Interviewer: The target is a bacterial hemerythrin-like domain-containing protein: MMKEERVLFPYVVRMEEAVIQKEPVLPPPFGSVQNPVSMMEHEHDSAGNALRAMREACCGYTAPGDACISYQTLYKALADFEADLHEHIHLENNILFPRAIAMEKAHAR

The starting minibinder is: RLFYFFFFLLNLAHLKRLKYIFYNFSYLFYKKGGGDPKEKETIIRILELFEKIVNIFEKRRDLL

Predicted starting complex, target first:
């Protein structure tokens, strides 16, 4: 499996730096950003579906009126987790990945 | 510049804290005898979904 933090993201950073400094863009060790991006977008679909199911199971993260503090703390933490993950997925799908693909395409030989 | 946003996005410590909160709640819930079957089913479903999501993002940090 492709590891985005150890291979893809460092490559994308180096590609951007090379473009800014007007240096040649070196080919990636994994061939093209398109393959790992496509895989991660599919994973984001799966994660999004699981997030929606979890929100439904929690009734929108609304604890019963007599729920103990531990129950309320769990739902609050899950709601915060969902919000963070939605922002993460949005930034990757709609900003980061499209720009990485476009930058690679513009500098391919 | 643009790509600095990457380094913000996967807070491993945040995931560890949330896993601790969830598993501690599950332990206390079962130690108290579990409640009615509907509540038990709901908690198990939420745990399964949470673990599915975490597994997707923890695999991205796998050292292999």
């Amino acid at each position: 499996m492709m590891k985005e933090e150890r291979v893809l993201f460092p490559y994308v950073v180096r590609m951007e730096e090379a473009v800014i400094q007007k240096e040649p863009v070196l080919p990636p060790p994994f061939g093209s950003v398109q393959n790992p991006v496509s895989m991660m977008e599919h994973e984001h679909d799966s994660a999004g579906n699981a997030l929606r199911a979890m929100r439904e199971a929690c009734c929108g993260y609304t604890a019963p009126g007599d729920a103990c503090i531990s129950y309320q703390t769990l739902y609050k933490a899950l709601a915060d987790f969902e919000a963070d993950l939605h922002e993460h997925i949005h930034l990757e799908n709609n900003i980061l990945f499209p720009r990485a693909i476009a930058m690679e395409k513009a500098h391919a030989r | 510049r643009l790509f600095y946003f990457f380094f913000f996005l996967l807070n491993l410590a945040h995931l560890k804290r949330l896993k601790y909160i969830f598993y501690n709640f599950s332990y206390l819930f079962y130690k108290k005898g579990g409640g009615d079957p509907k509540e038990k089913e709901t908690i198990i479903r939420i745990l399964e979904l949470f673990e599915k999501i975490v597994n997707i993002f923890e695999k991205r940090r796998d050292l292999l």

Designer: All structures and outcomes here are computed, not measured.

Interviewer: What does F3->M do in the binder's first helix?

Designer: It is predicted to be neutral, so the starting design remains the running best. Phenylalanine rests against the target's V12, E16, L96 and M103. Methionine keeps only E16 and L96, suggesting that a flexible hydrophobic chain is enough here.

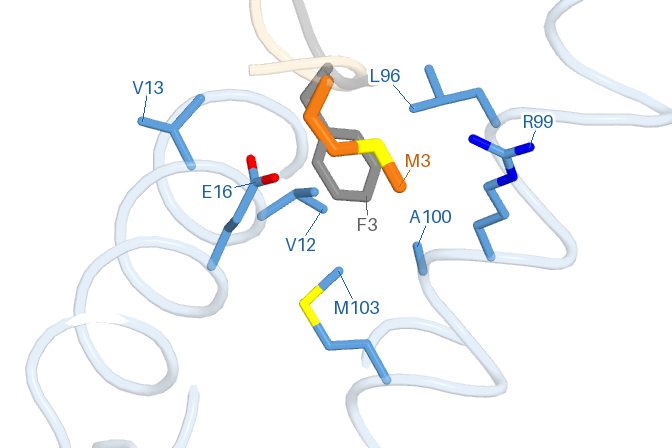
F3->M near target V12, E16, L96 and M103, with the old side chain gray, the new one orange and target residues blue. Here and below, any dashes link polar atoms that lie close in one sampled model; a bond that most other predictions lack is treated as absent in the text.

Interviewer: And F7->M, one turn along?

Designer: The prediction is essentially unchanged, and F7 stays. Neither side chain makes lasting contact with the target in this pose.

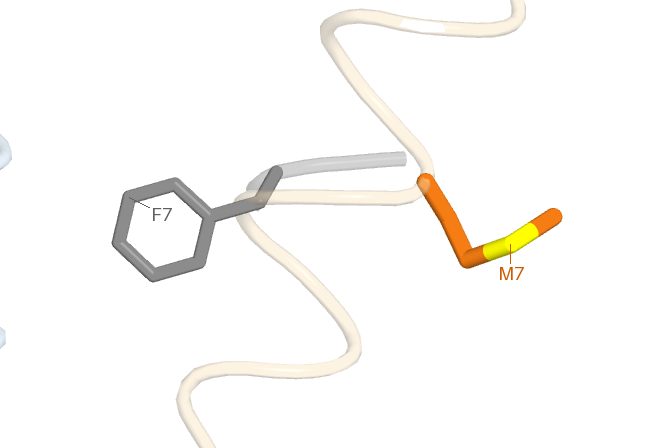
F7->M, with no target residue close enough to show.

Interviewer: What about L10->Y/L49->M/F57->L?

Designer: A predicted loss, so it is dropped. Tyrosine extends from the target's H88 to F81 and D84, while methionine keeps leucine's partners. In the second helix, L57 trades the target's H44 and A47 for F81, and binder R60 loses a backbone hydrogen bond. No single mutation can be blamed.

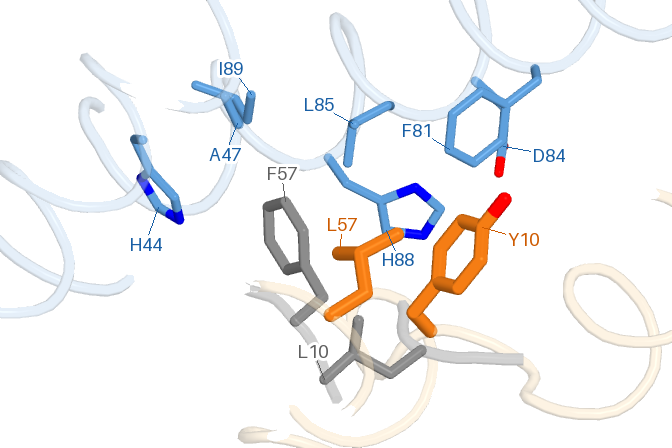
F57->L and L10->Y near target H44, A47, F81, D84 and H88.

Interviewer: How does I46->L/D62->K fare?

Designer: It is computed to be favorable and becomes the running best. Leucine meets the same hydrophobic patch as isoleucine, the target's M54, C58 and Y75. D62 only grazes the target's K3, and lysine finds no stable partner. Shape or charge might help, but the contacts don't say which.

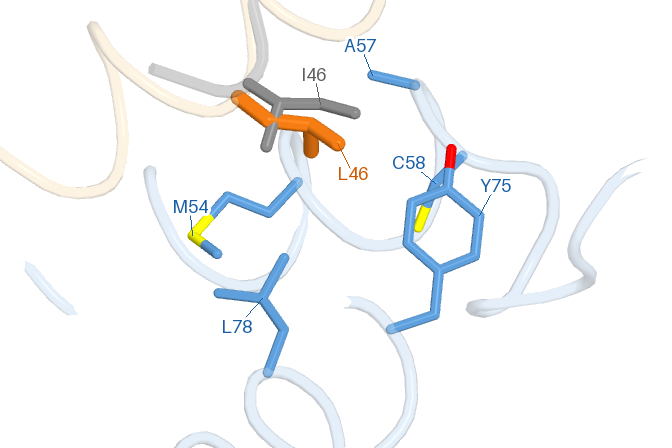
I46->L near target M54, C58 and Y75.

Interviewer: What follows from R1->D/F50->Q/L63->F?

Designer: A predicted gain, and all three are carried forward. The pose shifts. Where L63 had no steady partner, F63 lies against the target's V7, L8 and P36, with a backbone hydrogen bond to V7. Binder Y4, F7 and N11 also gain contacts. This may outweigh Q50 giving up the target's F81, and D1 leaving I20 to sit near the similarly charged E16, but the effects aren't separable.

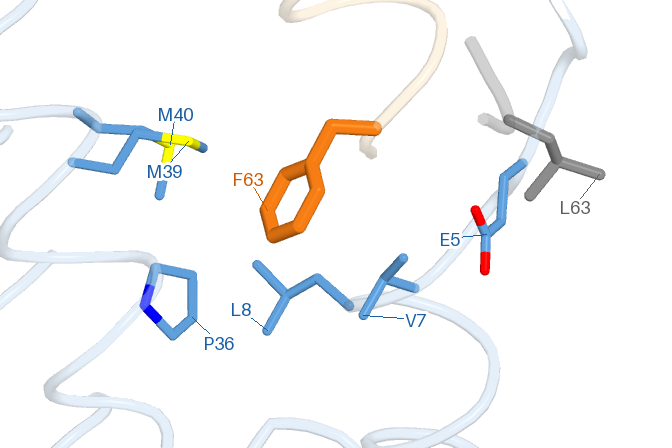
L63->F near target V7, L8 and P36.

Interviewer: What does Y4->K do?

Designer: It is predicted to be deleterious, and tyrosine stays. Its ring lies against the target's F9, which lysine hardly reaches, so aromatic packing probably matters.

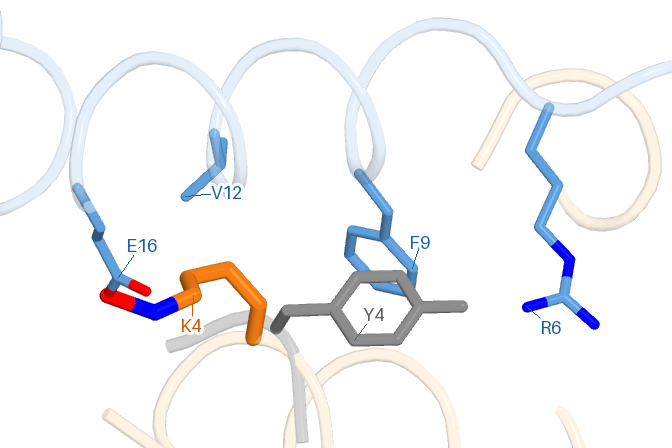
Y4->K near target F9, V12 and E16.

Interviewer: And I53->V, in the second helix?

Designer: That is computed to be unfavorable and is set aside. Isoleucine sits against the target's A50, L51 and M54, whereas valine contacts F81 instead. One carbon shorter, it probably fills this hydrophobic space less well.

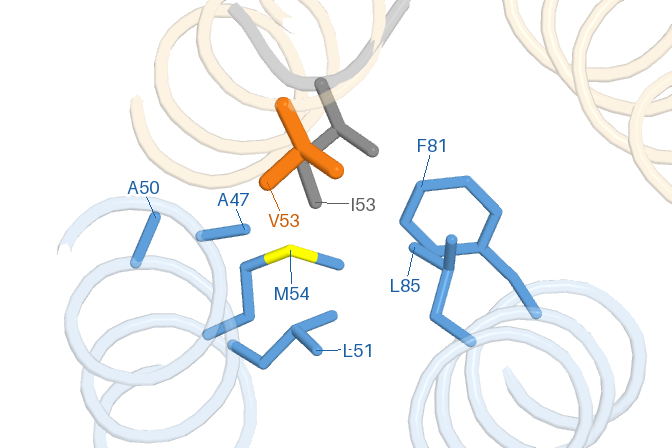
I53->V near target A50, L51, M54 and F81.

Interviewer: What happens with L18->E/I21->V?

Designer: A large predicted loss, so neither is kept. These first-helix residues cover the target's F81, and A77 and L78, respectively. Both replacements lose contact, and the pose moves. A charge and a shorter chain each plausibly suit this nonpolar surface poorly.

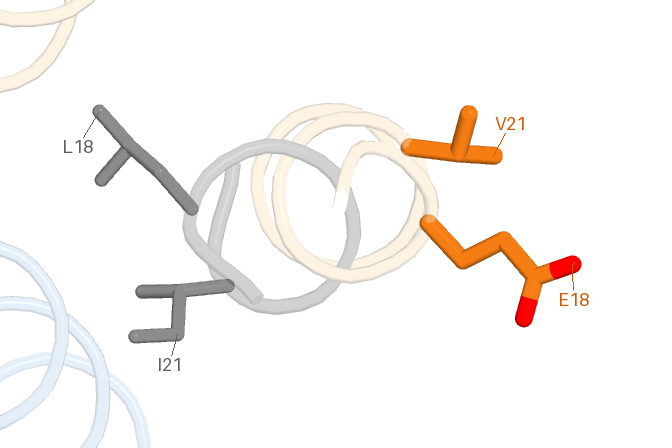
L18->E/I21->V, with no target residue close enough to show.

Interviewer: How about I21->T/L49->M/K59->E?

Designer: This is computed to be strongly unfavorable and is discarded. Threonine lets go of the target's A77 and L78, methionine keeps A53 and M54, and glutamate loses lysine's faint touch on E43. Shortening binder I21 again accompanies a loss, though never as the only mutation.

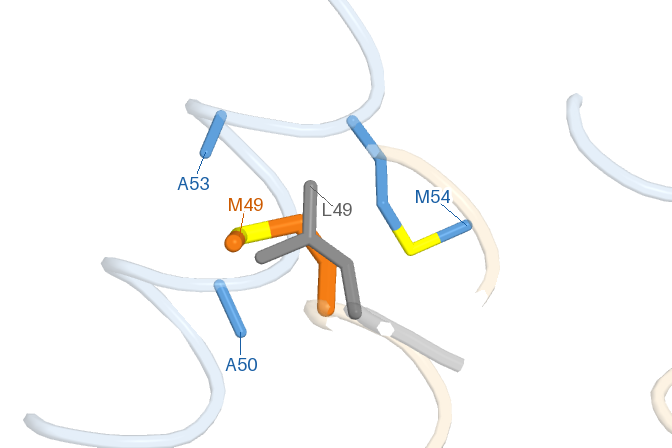
L49->M near target A50, A53 and M54.

Interviewer: What does L64->S do at the binder's C-terminus?

Designer: It brings a large predicted loss, and leucine stays. L64 nestles against the target's L8 and forms a backbone hydrogen bond with F9. Serine merely brushes M1 and R6, the pose shifts, and binder N11 and H14 lose hydrogen bonds. The hydrophobic side chain seems to hold the tail in place.

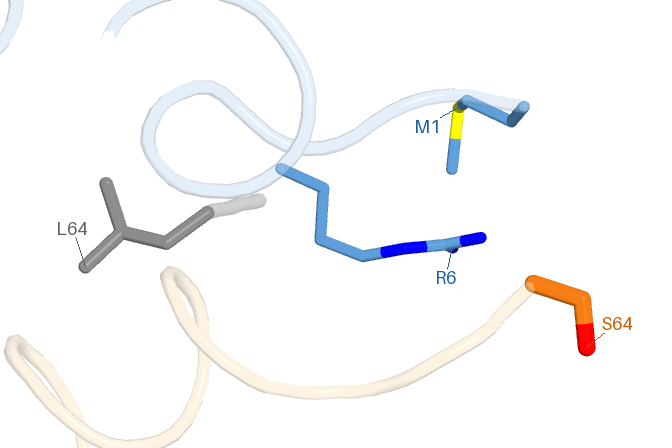
L64->S near target M1 and R6.

Interviewer: And L49->N?

Designer: It is predicted to be beneficial, giving a new running best. Asparagine keeps the target's M54 and exchanges A53 for A50, while binder T42 gains a hydrogen bond to the backbone of target A57. A compact polar residue may let the helix settle better.

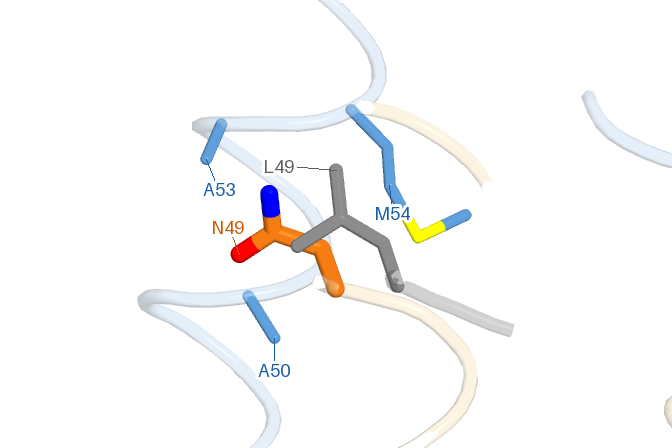
L49->N near target A50, A53 and M54.

Interviewer: What about L64->R?

Designer: It is predicted to be strongly deleterious and is not kept. Leucine now contacts the target's L8, F9 and M40, while arginine holds nothing steadily. Like serine, it forfeits the backbone hydrogen bond, so length apparently cannot replace hydrophobic fit.

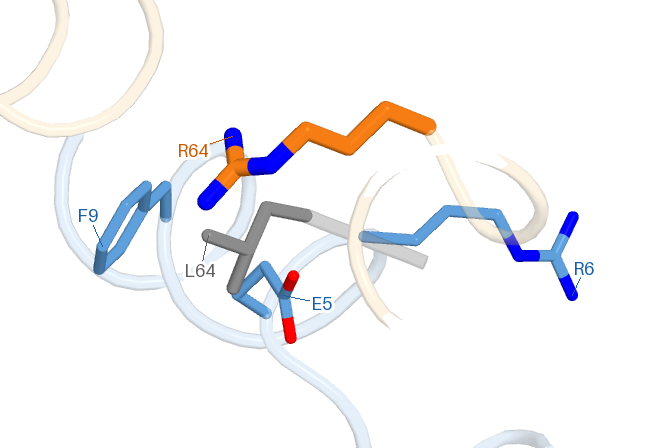
L64->R near target E5, R6 and F9.

Interviewer: How does R60->S turn out?

Designer: A predicted loss, so arginine remains. From the second helix, it forms salt bridges with the target's E43 and E92 and hydrogen bonds to H44 and the M40 backbone. Short, uncharged serine makes none of these, which likely explains the cost.

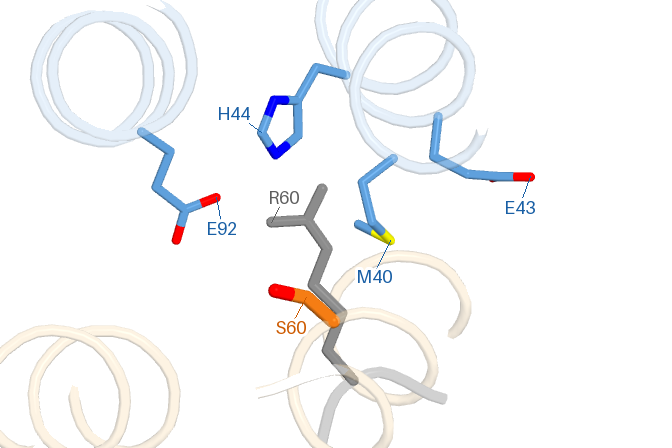
R60->S near target M40, E43, H44 and E92.

Interviewer: And F8->Q, in the first helix?

Designer: The mutation is computed to be unfavorable and is dropped. Phenylalanine touches the target's R6 and F9, glutamine only F9. The broad ring probably covers both better.

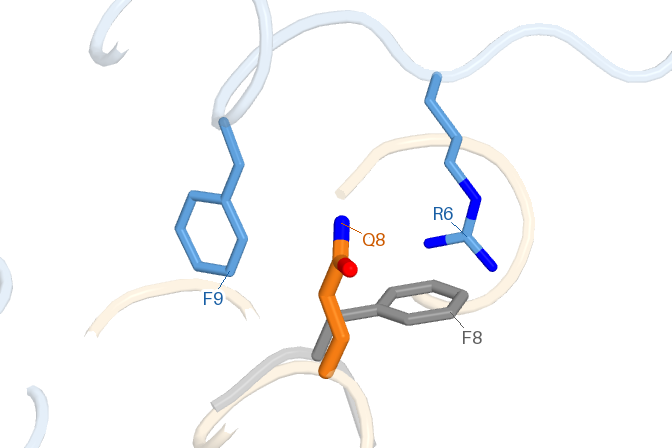
F8->Q near target R6 and F9.

Interviewer: What comes of Y4->F/N11->Y/L18->V?

Designer: A large predicted loss, leaving the running best unchanged. Lacking the hydroxyl, F4 loses hydrogen bonds to the target's E16 and R99, along with packing on F9 and V13. Y11 still touches the target's H88 but gives up asparagine's hydrogen bonds to H88 and E92, while V18 keeps F81. The lost bonds are plausible causes, though none is isolated.

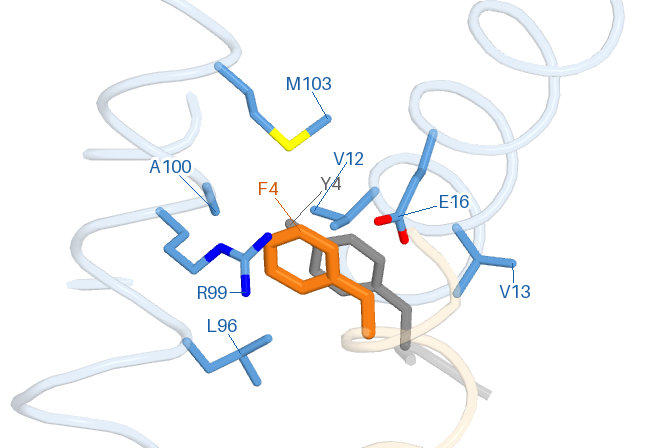
Y4->F near target V12, V13, E16, L96 and R99.

Interviewer: What does F5->H do?

Designer: It is computed to be favorable and joins the running best. Phenylalanine only skims the target's R6, histidine has no lasting partner, and binder Y4 loses its hydrogen bond to target R99. The contacts don't explain this gain.

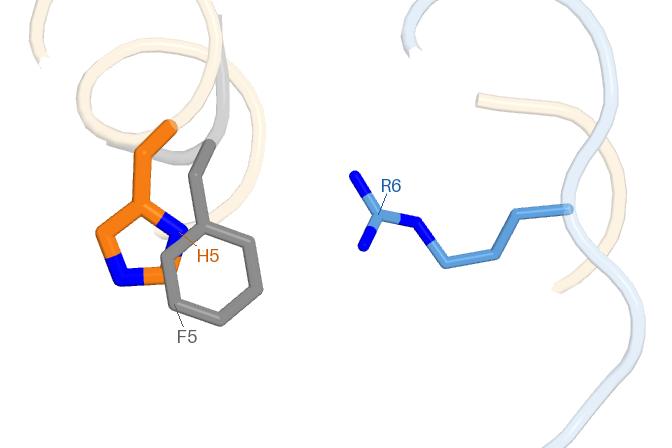
F5->H near target R6.

Interviewer: And F3->M on this background?

Designer: It is predicted to be neutral again, so F3 stays. Phenylalanine now lies on the target's I95, L96 and R99, and methionine keeps the latter two, apparently enough.

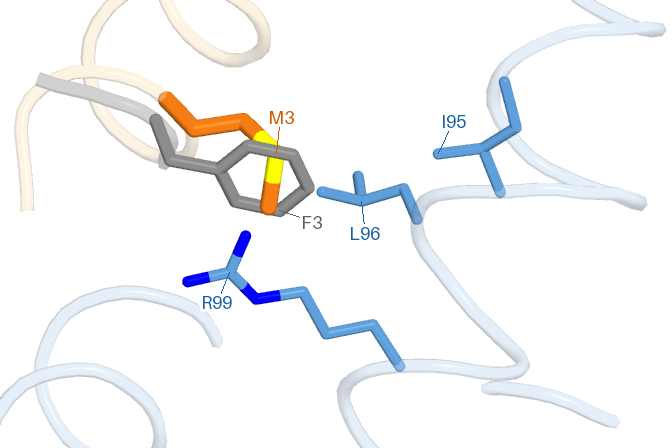
F3->M near target I95, L96 and R99.

Interviewer: Which design is best overall?

Designer: The one carrying R1->D/F5->H/I46->L/L49->N/F50->Q/D62->K/L63->F, a large predicted gain over the start, with a confidently modelled interface: DLFYHFFFLLNLAHLKRLKYIFYNFSYLFYKKGGGDPKEKETIIRLLENQEKIVNIFEKRRKFL

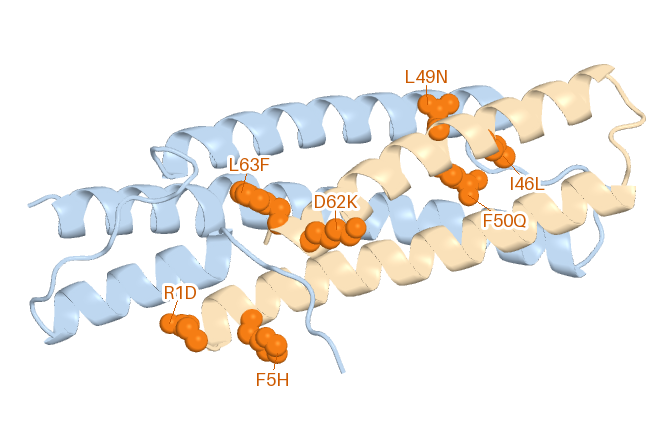
The final complex, with the target pale blue, the binder pale orange and side chains that differ from the start as orange spheres.

Interviewer: What does this target want from a binder?

Designer: The predictions favor hydrophobic coverage from both helices and the tail. Binder Y4 and F8 supply rings beside the target's F9, I53 fills the space by A50 and L51, and L64 anchors against L8, F9 and M40. Combined mutations also point, less directly, to L18 and I21 over the target's A77, L78 and F81, and to F63 by V7 and P36.

Among polar residues, they favor the binder's long, positive R60 between the target's E43 and E92, asparagine over leucine at 49, and probably N11 for its hydrogen bonds to H88 and E92. Binder position 3 accepts phenylalanine or methionine, and position 5 prefers histidine to phenylalanine. What they disfavor is shortening the hydrophobic anchors, making them polar or charged, or removing the arginine's network.